# Minibinder variants against the glycerol uptake operon antiterminator

The target is the glycerol uptake operon antiterminator regulatory protein from Eubacteriales.

Target sequence: MKDLLELNPIICAIKSDEHLEDAANSDGDIVFLLNEDILNLKEKIDLLHNHNKKVFVHIDMITGISSSPIAVDYMKKELNLDGIITTKTNIVKRAIELDLKVVQRFFFIDSMSLDNAIESLRRVKPDAIEIMPGVIQKVIKKMNKTYPNIPIICGGLIDRKEEIINGLAAGAMAISTTDINMW

Starting binder sequence: MTLKDQIGERLRKARGKSSEEFQKVRDEALELAQKLSPADRKTILRYIDKGGRMLERLDEREANR

Folding the sequences together gives this model.
């Protein structure tokens, strides 16, 4: 996971089909699918694989599949994806058990959410974490110091060069953005 | 920490500073990469290429806003 992120500091995050082809043709190797349903997901993964992309799917946001550990089994068996994204520690645990790459997303609004994330990561370690919103340098630095072996991805509200550079300088390995102009 | 890892870390850190700093480190990394195995040199060249293209795209997009 770390080597993949090091070579791909910009991750193409997609919330709709509008920019699927743009992500497929982008310079980066990694695509995050953030708002999917069960009907077209396999076709999208296959399209992106035909463009040599590594595809991660946000399991919490799939219309038609409950966000539970058994959904991880289904997704690994049927979808040939490269990994999943989830906020839920029980999903992270199941992905690790199945040897499926997993990115855990954490939302930071106060010191309590930071403390909770640190405690969660003490118990279960994903292959990478995504910090939301990704513009909070204090959180990036704290997490990088506390868990130096867990790669950090910054996401959310990132649409300027300065924000990307600041995230990388604070210790993020990659930046996830939906802004096609950053791809 | 291997020579490849040291070069890669310097390139990654320069990527988070500026295009000028990245190019300085790039030039040093290209010279040091001659001392690496063919596989490690290929890895460093990919790092340079991907980092340079990212910074170029970001500079171009910012200038057009």
């Amino acid at each position: 996971m770390k080597d993949l992120l090091e070579l791909n500091p910009i991750i193409c995050a997609i919330k709709s089909d509008e920019h699927l082809e743009d992500a497929a043709n982008s310079d980066g190797d990694i695509v995050f699918l953030l708002n999917e349903d069960i009907l077209n997901l396999k076709e999208k993964i296959d399209l992106l694989h035909n463009h040599n992309k590594k595809v991660f799917v946000h399991i919490d946001m799939i219309t038609g599949i409950s966000s539970s550990p058994i959904a991880v089994d289904y997704m690994k068996k049927e979808l040939n994806l490269d990994g999943i994204i989830t906020t839920k520690t029980n999903i992270v645990k199941r992905a690790i058990e199945l040897d499926l790459k997993v990115v855990q997303r954490f939302f930071f609004i106060d010191s309590m959410s930071l403390d909770n994330a640190i405690e969660s990561l003490r118990r279960v370690k994903p292959d990478a974490i995504e910090i939301m919103p990704g513009v909070i340098q204090k959180v990036i630095k704290k997490m990088n110091k506390t868990y130096p072996n867990i790669p950090i991805i910054c996401g959310g509200l990132i649409d300027r060069k300065e924000e990307i550079i600041n995230g990388l300088a604070a210790g993020a390995m990659a930046i996830s953005t939906t802004d096609i102009n950053m791809w | 920490m291997t020579l490849k890892d040291q070069i890669g870390e310097r390139l990654r850190k320069a990527r988070g500073k500026s295009s000028e700093e990245f190019q300085k480190v790039r030039d040093e990394a290209l010279e040091l990469a001659q001392k690496l195995s063919p596989a490690d040199r290929k890895t460093i060249l990919r790092y340079i290429d991907k980092g340079g293209r990212m910074l170029e795209r970001l500079d171009e997009r910012e200038a057009n806003r």

All structures here are computed models of target and binder together, and the binding outcomes are predicted from them rather than measured.

## Around the target's E6, D27 and R160

Q: What happens when the starting binder receives R15G in helix 1 and E62Q in helix 3?

A: Predicted binding is greatly reduced. Binder R15 originally hydrogen-bonds to the backbone of target E6 and rests against P9, while binder E62 forms a salt bridge with target R160 and touches K161. Glycine removes one side chain and glutamine neutralizes the other. The variant cannot be placed reliably on the target, and either change could be responsible. The starting design remains the current lead.

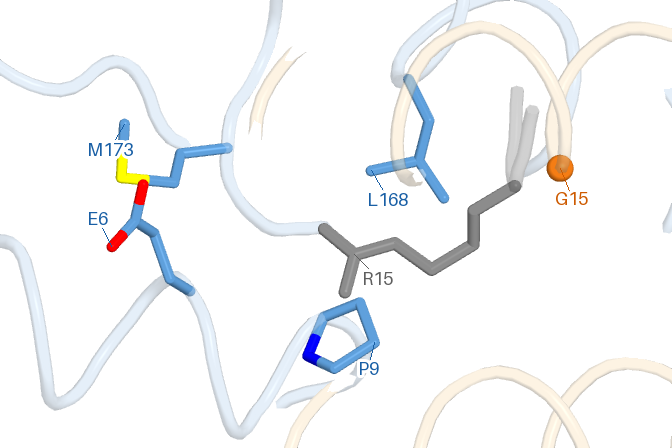
R15G near target E6, P9, L168 and M173, with the old side chain gray, the new one orange and target residues blue. These views use one predicted model apiece and draw its polar contacts as dashes; only those that persist from model to model count as bonds in the text.

Q: How does the binder fare with R53Y in helix 3 and R65Y in the terminal loop?

A: The modelled interaction gets weaker. In the current lead, R53 pairs with target D27. Binder R65 pairs with target D179, hydrogen-bonds to the D159 backbone and lies against the like-charged R160. Tyrosines cannot supply those salt bridges, which may explain the result, but the variant's position is uncertain. Neither change is kept.

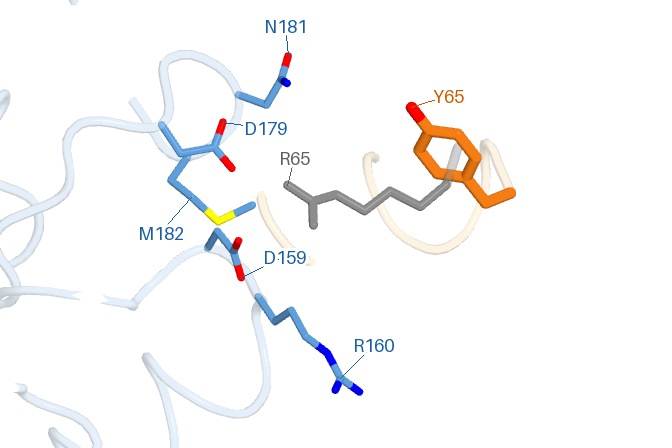
R65Y beside target D159, R160, D179, N181 and M182.

Q: What does K50Y, in the binder's helix 3, do?

A: It is predicted to be harmful and is dropped. Binder K50 makes a salt bridge with target D29 and a hydrogen bond to the D27 backbone. No dependable arrangement emerges for tyrosine, whose broad, rigid ring may be hard to accommodate beside this target loop.

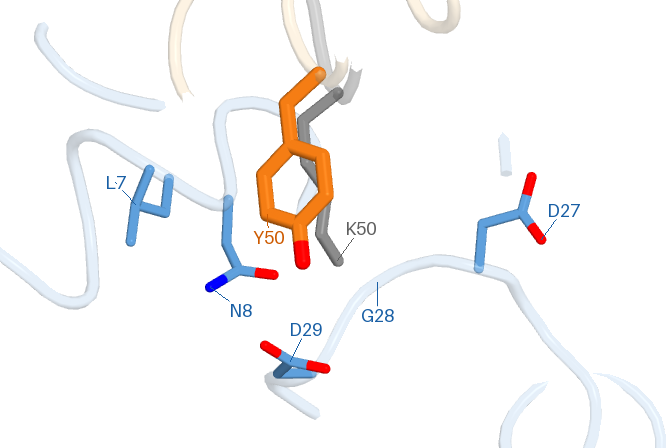
K50Y with target L7, N8 and D27 to D29.

Q: And if the same position takes K50I?

A: Predicted binding is about unchanged. Isoleucine trades lysine's polar bonds for nonpolar contact with target L7 and P9, while binder R15 loses touch with P9. The D29 salt bridge thus seems replaceable, suggesting that tyrosine's difficulty involves shape as well as any lost charge. The current lead keeps K50.

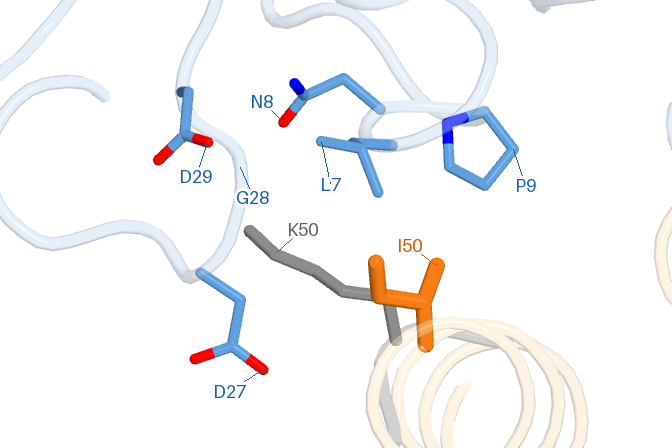
K50I with target L7 to P9 and D27 to D29.

## The target's P9 patch and the binder's outskirts

Q: What is the effect of M54R, farther along helix 3?

A: Computed binding goes down sharply. Binder M54 sits on a hydrophobic patch formed by target P9, I10 and L168. The arginine variant has no trustworthy placement, but a likely problem is the cost of burying a charge against those nonpolar side chains. Methionine stays.

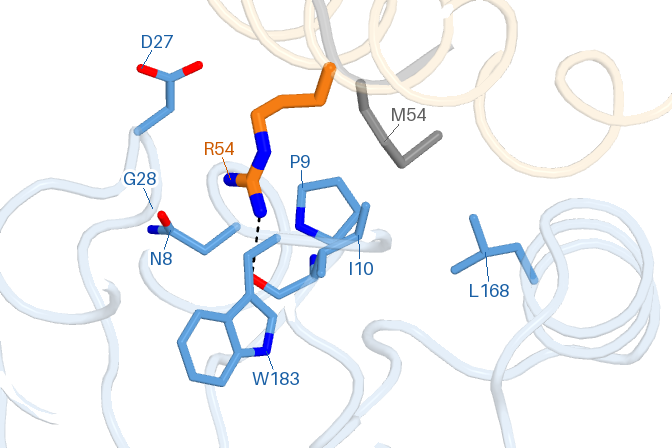
M54R among target residues including P9, I10, L168 and W183.

Q: What follows from Q6R in helix 1 together with L36M in a binder loop?

A: The pair is predicted to be harmless, with no clear benefit. Neither position keeps a consistent contact with the target before or after the change. Elsewhere, binder R65 loses its salt bridge to target D179, apparently at little cost. The current lead stays as it is.

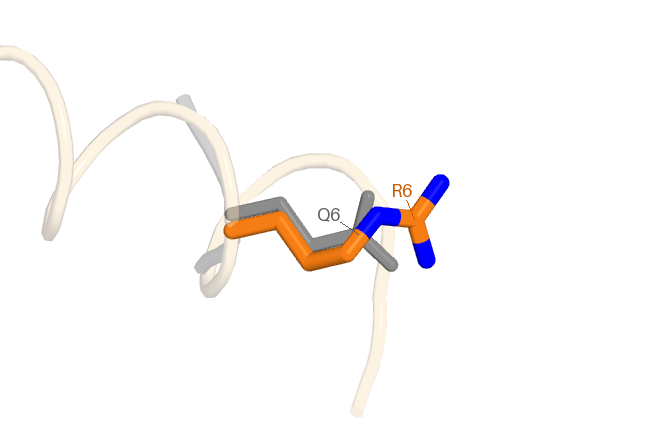
Q6R on the binder, with no target residue near enough to be drawn.

## The target's E6 and the surface around M182

Q: How does R12I, in helix 1, affect the design?

A: Predicted binding is greatly improved, and this variant becomes the current lead. Binder R12 only grazes target E6, whereas isoleucine settles against it. Although E6 is acidic, its side chain also has a nonpolar stretch, which a compact branched residue may fit better than a long, mobile arginine. The gain comes despite loss of the salt bridge between binder R65 and target D179.

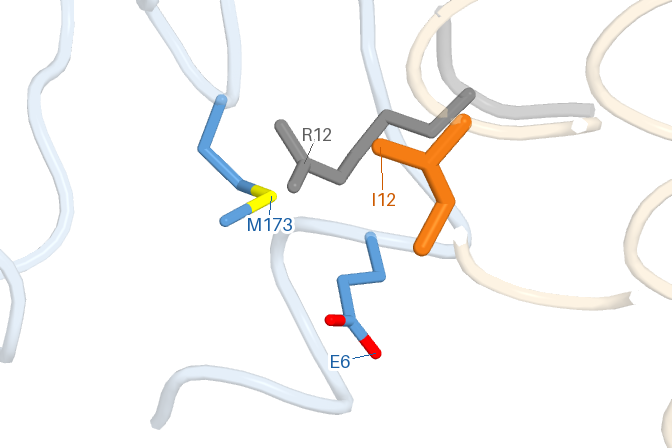
R12I next to target E6 and M173.

Q: What about L58M in helix 3?

A: This change is computed to be unfavorable, so L58 stays. In the current lead, leucine lies against target K161 and I164. Methionine keeps both and also reaches M182, so the contacts alone do not explain the decline. Its greater flexibility or different shape may be a disadvantage.

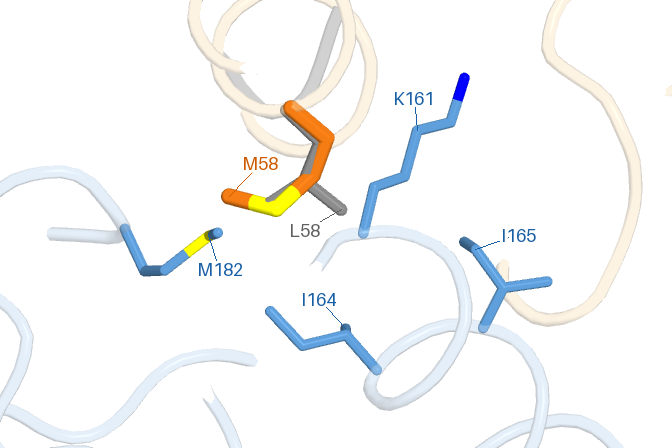
L58M with target K161, I164, I165 and M182.

Q: Where does combining I12K in helix 1 with R61N in helix 3 leave the binder?

A: Computed binding goes down. Binder K12 retains contact with target E6 and adds a salt bridge to it, but binder E9 now also sits near E6, bringing negative charges together. In the current lead, R61 pairs with target D179 and touches N181 and M182, whereas asparagine keeps only the N181 contact. Either change may be at fault, and the new salt bridge does not rescue the pair. Both are discarded.

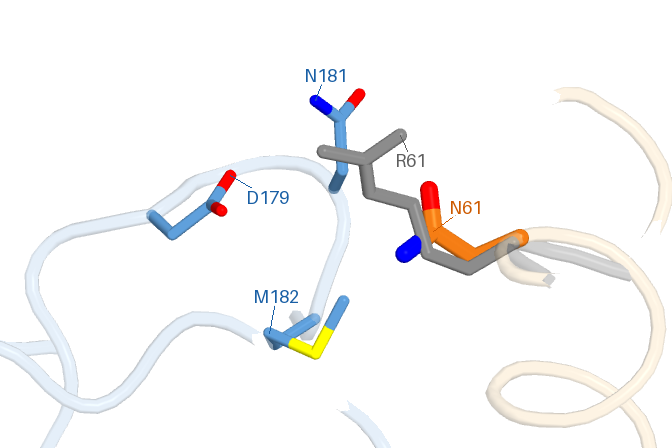
R61N near target D179, N181 and M182.

Q: What does I12V do on its own?

A: The modelled interaction gets stronger, and V12 is carried forward. Valine rests against target E6 just as isoleucine does, so the contacts offer no clear reason. One inference is that the smaller branched side chain fits the space a little more comfortably.

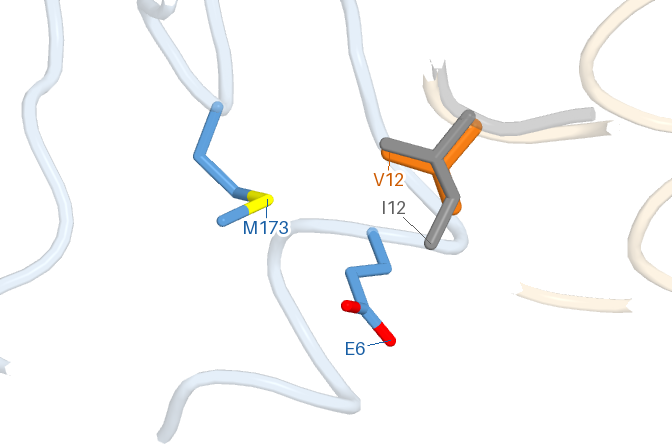
I12V beside target E6 and M173.

## The hydrophobic surface around the target's L168

Q: What comes of making G51F and M54Y together in helix 3?

A: Predicted binding is improved, and both changes enter the current lead. Binder G51 has no lasting target contact, while phenylalanine reaches target E6, L7 and P9. Binder Y54 preserves methionine's contacts with target P9, I10 and L168 and extends to I164.

Elsewhere, binder S19 and K50 gain hydrogen bonds to target K161 and N8 respectively, while binder Y47 loses its hydrogen bond and packing with target E6. The rings plausibly cover the nonpolar surface more fully, though neither can be credited alone.

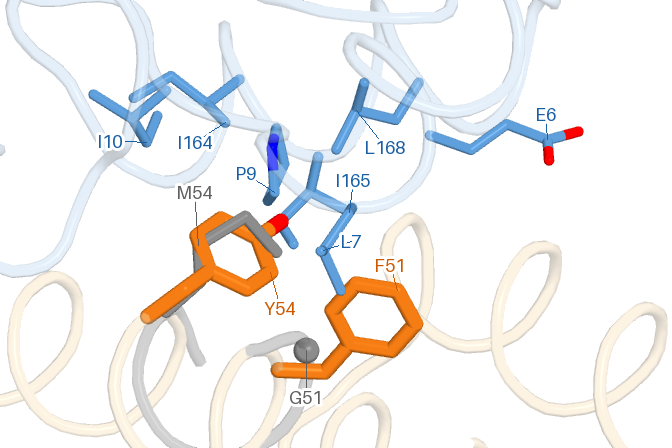
M54Y and G51F with target residues including E6, L7, P9, I10, I164 and L168.

Q: How does the design respond to G16I in helix 1?

A: The change is computed to be strongly unfavorable. Binder G16 just brushes target I165, L168 and A169. Isoleucine makes fuller contact with L168, but binder R15 loses its hydrogen bond to the target L5 backbone, binder S19 its bond to target K161, and binder Y54 its contact with target I164. The added bulk probably holds the surfaces apart. Glycine is retained.

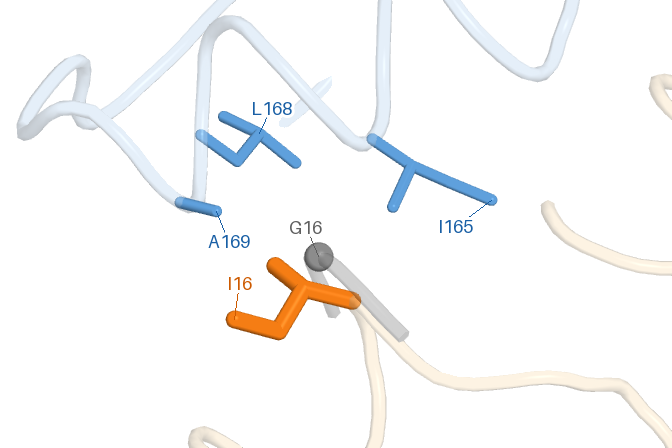
G16I facing target I165, L168 and A169.

## Between the target's D27 loop and its C-terminus

Q: What is the result of R57N with R61A, both in helix 3?

A: The combination is predicted to be helpful and becomes the current lead. Binder N57 replaces arginine's salt bridge and packing at target D27 with a hydrogen bond, while still touching W183 and bonding to its backbone. Binder A61 gives up the salt bridge to target D179 but stays against N181 and M182. Shorter side chains may fit here with less loss of freedom, although their separate contributions are unknown.

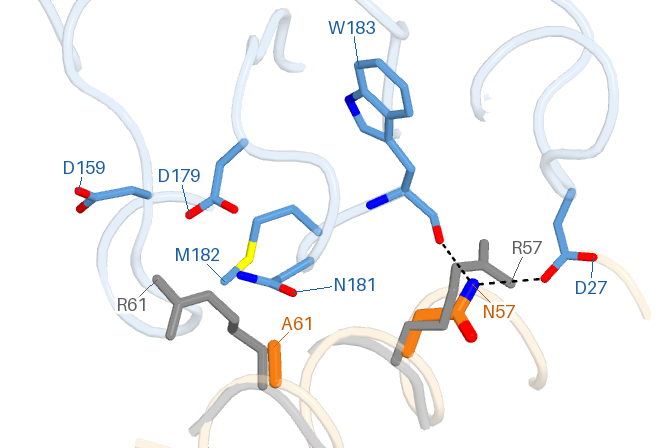
R57N and R61A with target D27, D159, D179 and N181 to W183.

Q: What happens with N57M alone?

A: The modelled interaction gets much weaker, so N57 stays. Methionine touches target M182 and W183 but lacks asparagine's hydrogen bonds to D27 and the W183 backbone. Binder R15, S19 and Y54 also lose their respective links to target L5, K161 and I164. This suggests that polar bonds at position 57 help seat the whole binder.

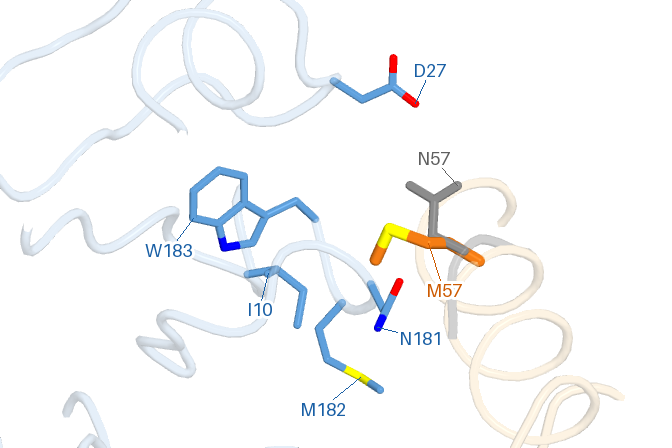
N57M near target I10, D27 and N181 to W183.

Q: How does a variant carrying K50N and N57K in helix 3 compare?

A: Its predicted binding is far lower, and it is set aside. In the current lead, K50 touches target L7, hydrogen-bonds to N8 and the D27 backbone, and pairs with D29, while binder N57 links target D27 and W183. The swap preserves overall charge but yields no reliable complex. Asparagine may be too short at 50, or lysine unable to bridge the same partners at 57.

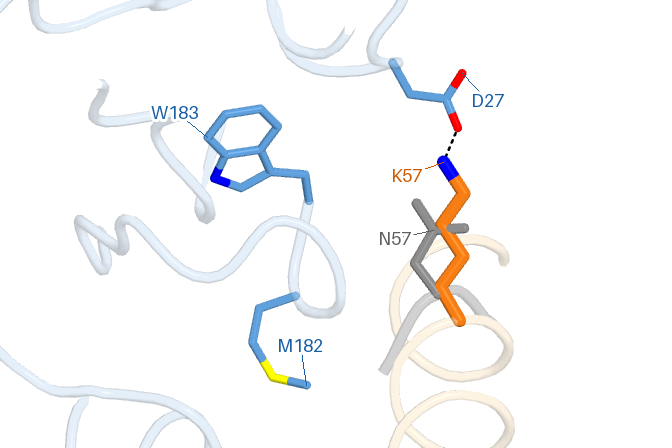
N57K beside target D27, M182 and W183.

## The target's K161 and N-terminal helix

Q: What does D59Q in helix 3 do?

A: Computed binding falls steeply. Binder D59 forms a salt bridge with target K161, whereas neutral glutamine finds no stable partner. The hydrogen bonds from binder S19 to target K161 and from binder R15 to the target L5 backbone also disappear, and binder L58 exchanges target M182 for I165. The negative charge appears to anchor this side of the interface, and D59 is kept.

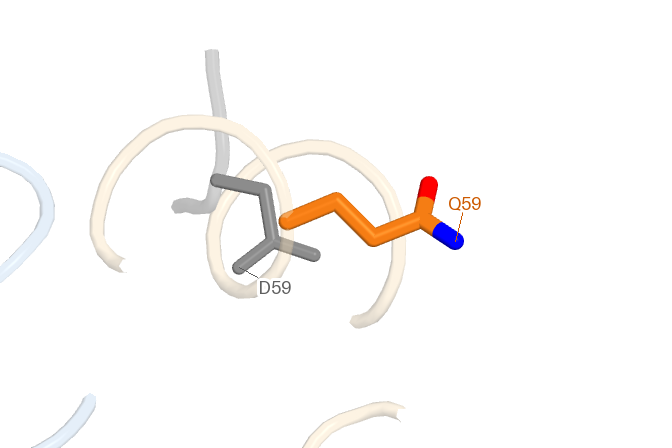
D59Q, with the old binder laid onto the new pose and no target residue close enough to be drawn.

Q: What follows from R15Y in helix 1 plus R46Y in helix 3?

A: The pair is predicted to be very harmful and is not adopted. In the current lead, R15 hydrogen-bonds to the backbones of target L5, E6 and M173 and lies against E6, P9 and L168. Binder R46 touches target L7. Tyrosine is unlikely to reproduce R15's network, but the variant's placement is uncertain and R46Y may contribute too.

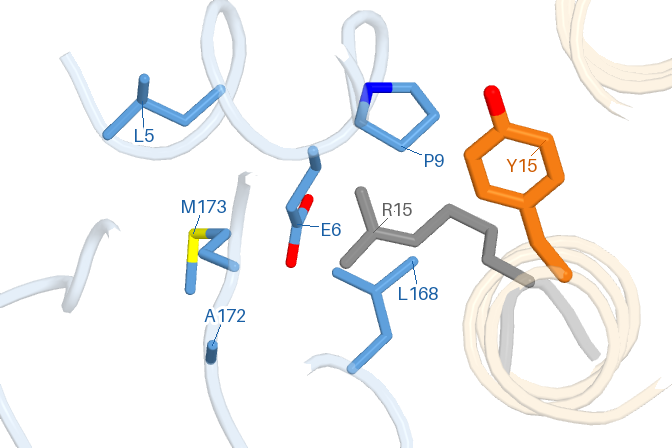
R15Y, with the variant laid onto the earlier design's pose, near target L5, E6, P9, L168, A172 and M173.

## The interface as a whole

The best design carries R12V, G51F, M54Y, R57N and R61A relative to the start. Its predicted binding is greatly improved, and its interface is modelled with confidence.

Final binder sequence: MTLKDQIGERLVKARGKSSEEFQKVRDEALELAQKLSPADRKTILRYIDKFGRYLENLDEAEANR

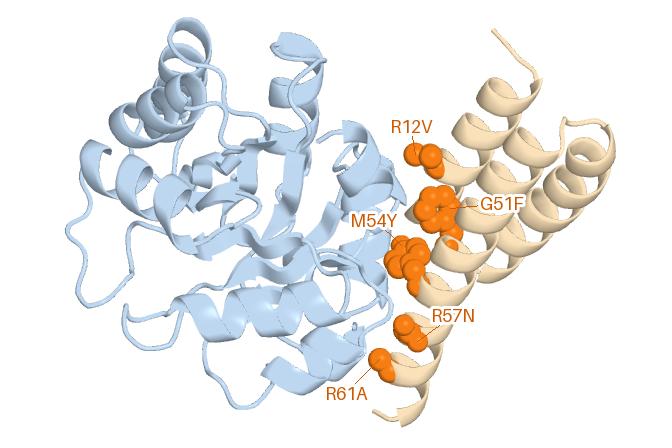
The final complex, with the target pale blue, the binder pale orange and side chains that differ from the start as orange spheres.

The predictions favor a binder that covers the target's L7, P9, I10, I164 and L168 with nonpolar or aromatic side chains, here the F51 and Y54 pair together with L58. On helix 1, they favor a small branched residue at 12 against target E6, and glycine at 16 where the surfaces approach closely.

Around that core, they favor a negative charge at binder 59 for target K161, and hydrogen bonding at 57 for target D27 and W183, best seen with N57 alongside a small A61. Binder R15, R53, E62 and R65 are reasonable to retain, although each is changed only in combination. Position 50 accepts lysine or, in the starting design, isoleucine.

The predictions argue against arginine at 54, bulk at 16, tyrosine at 50, methionine at 57 or 58, and neutralizing 59. An added contact or salt bridge does not by itself ensure better computed binding.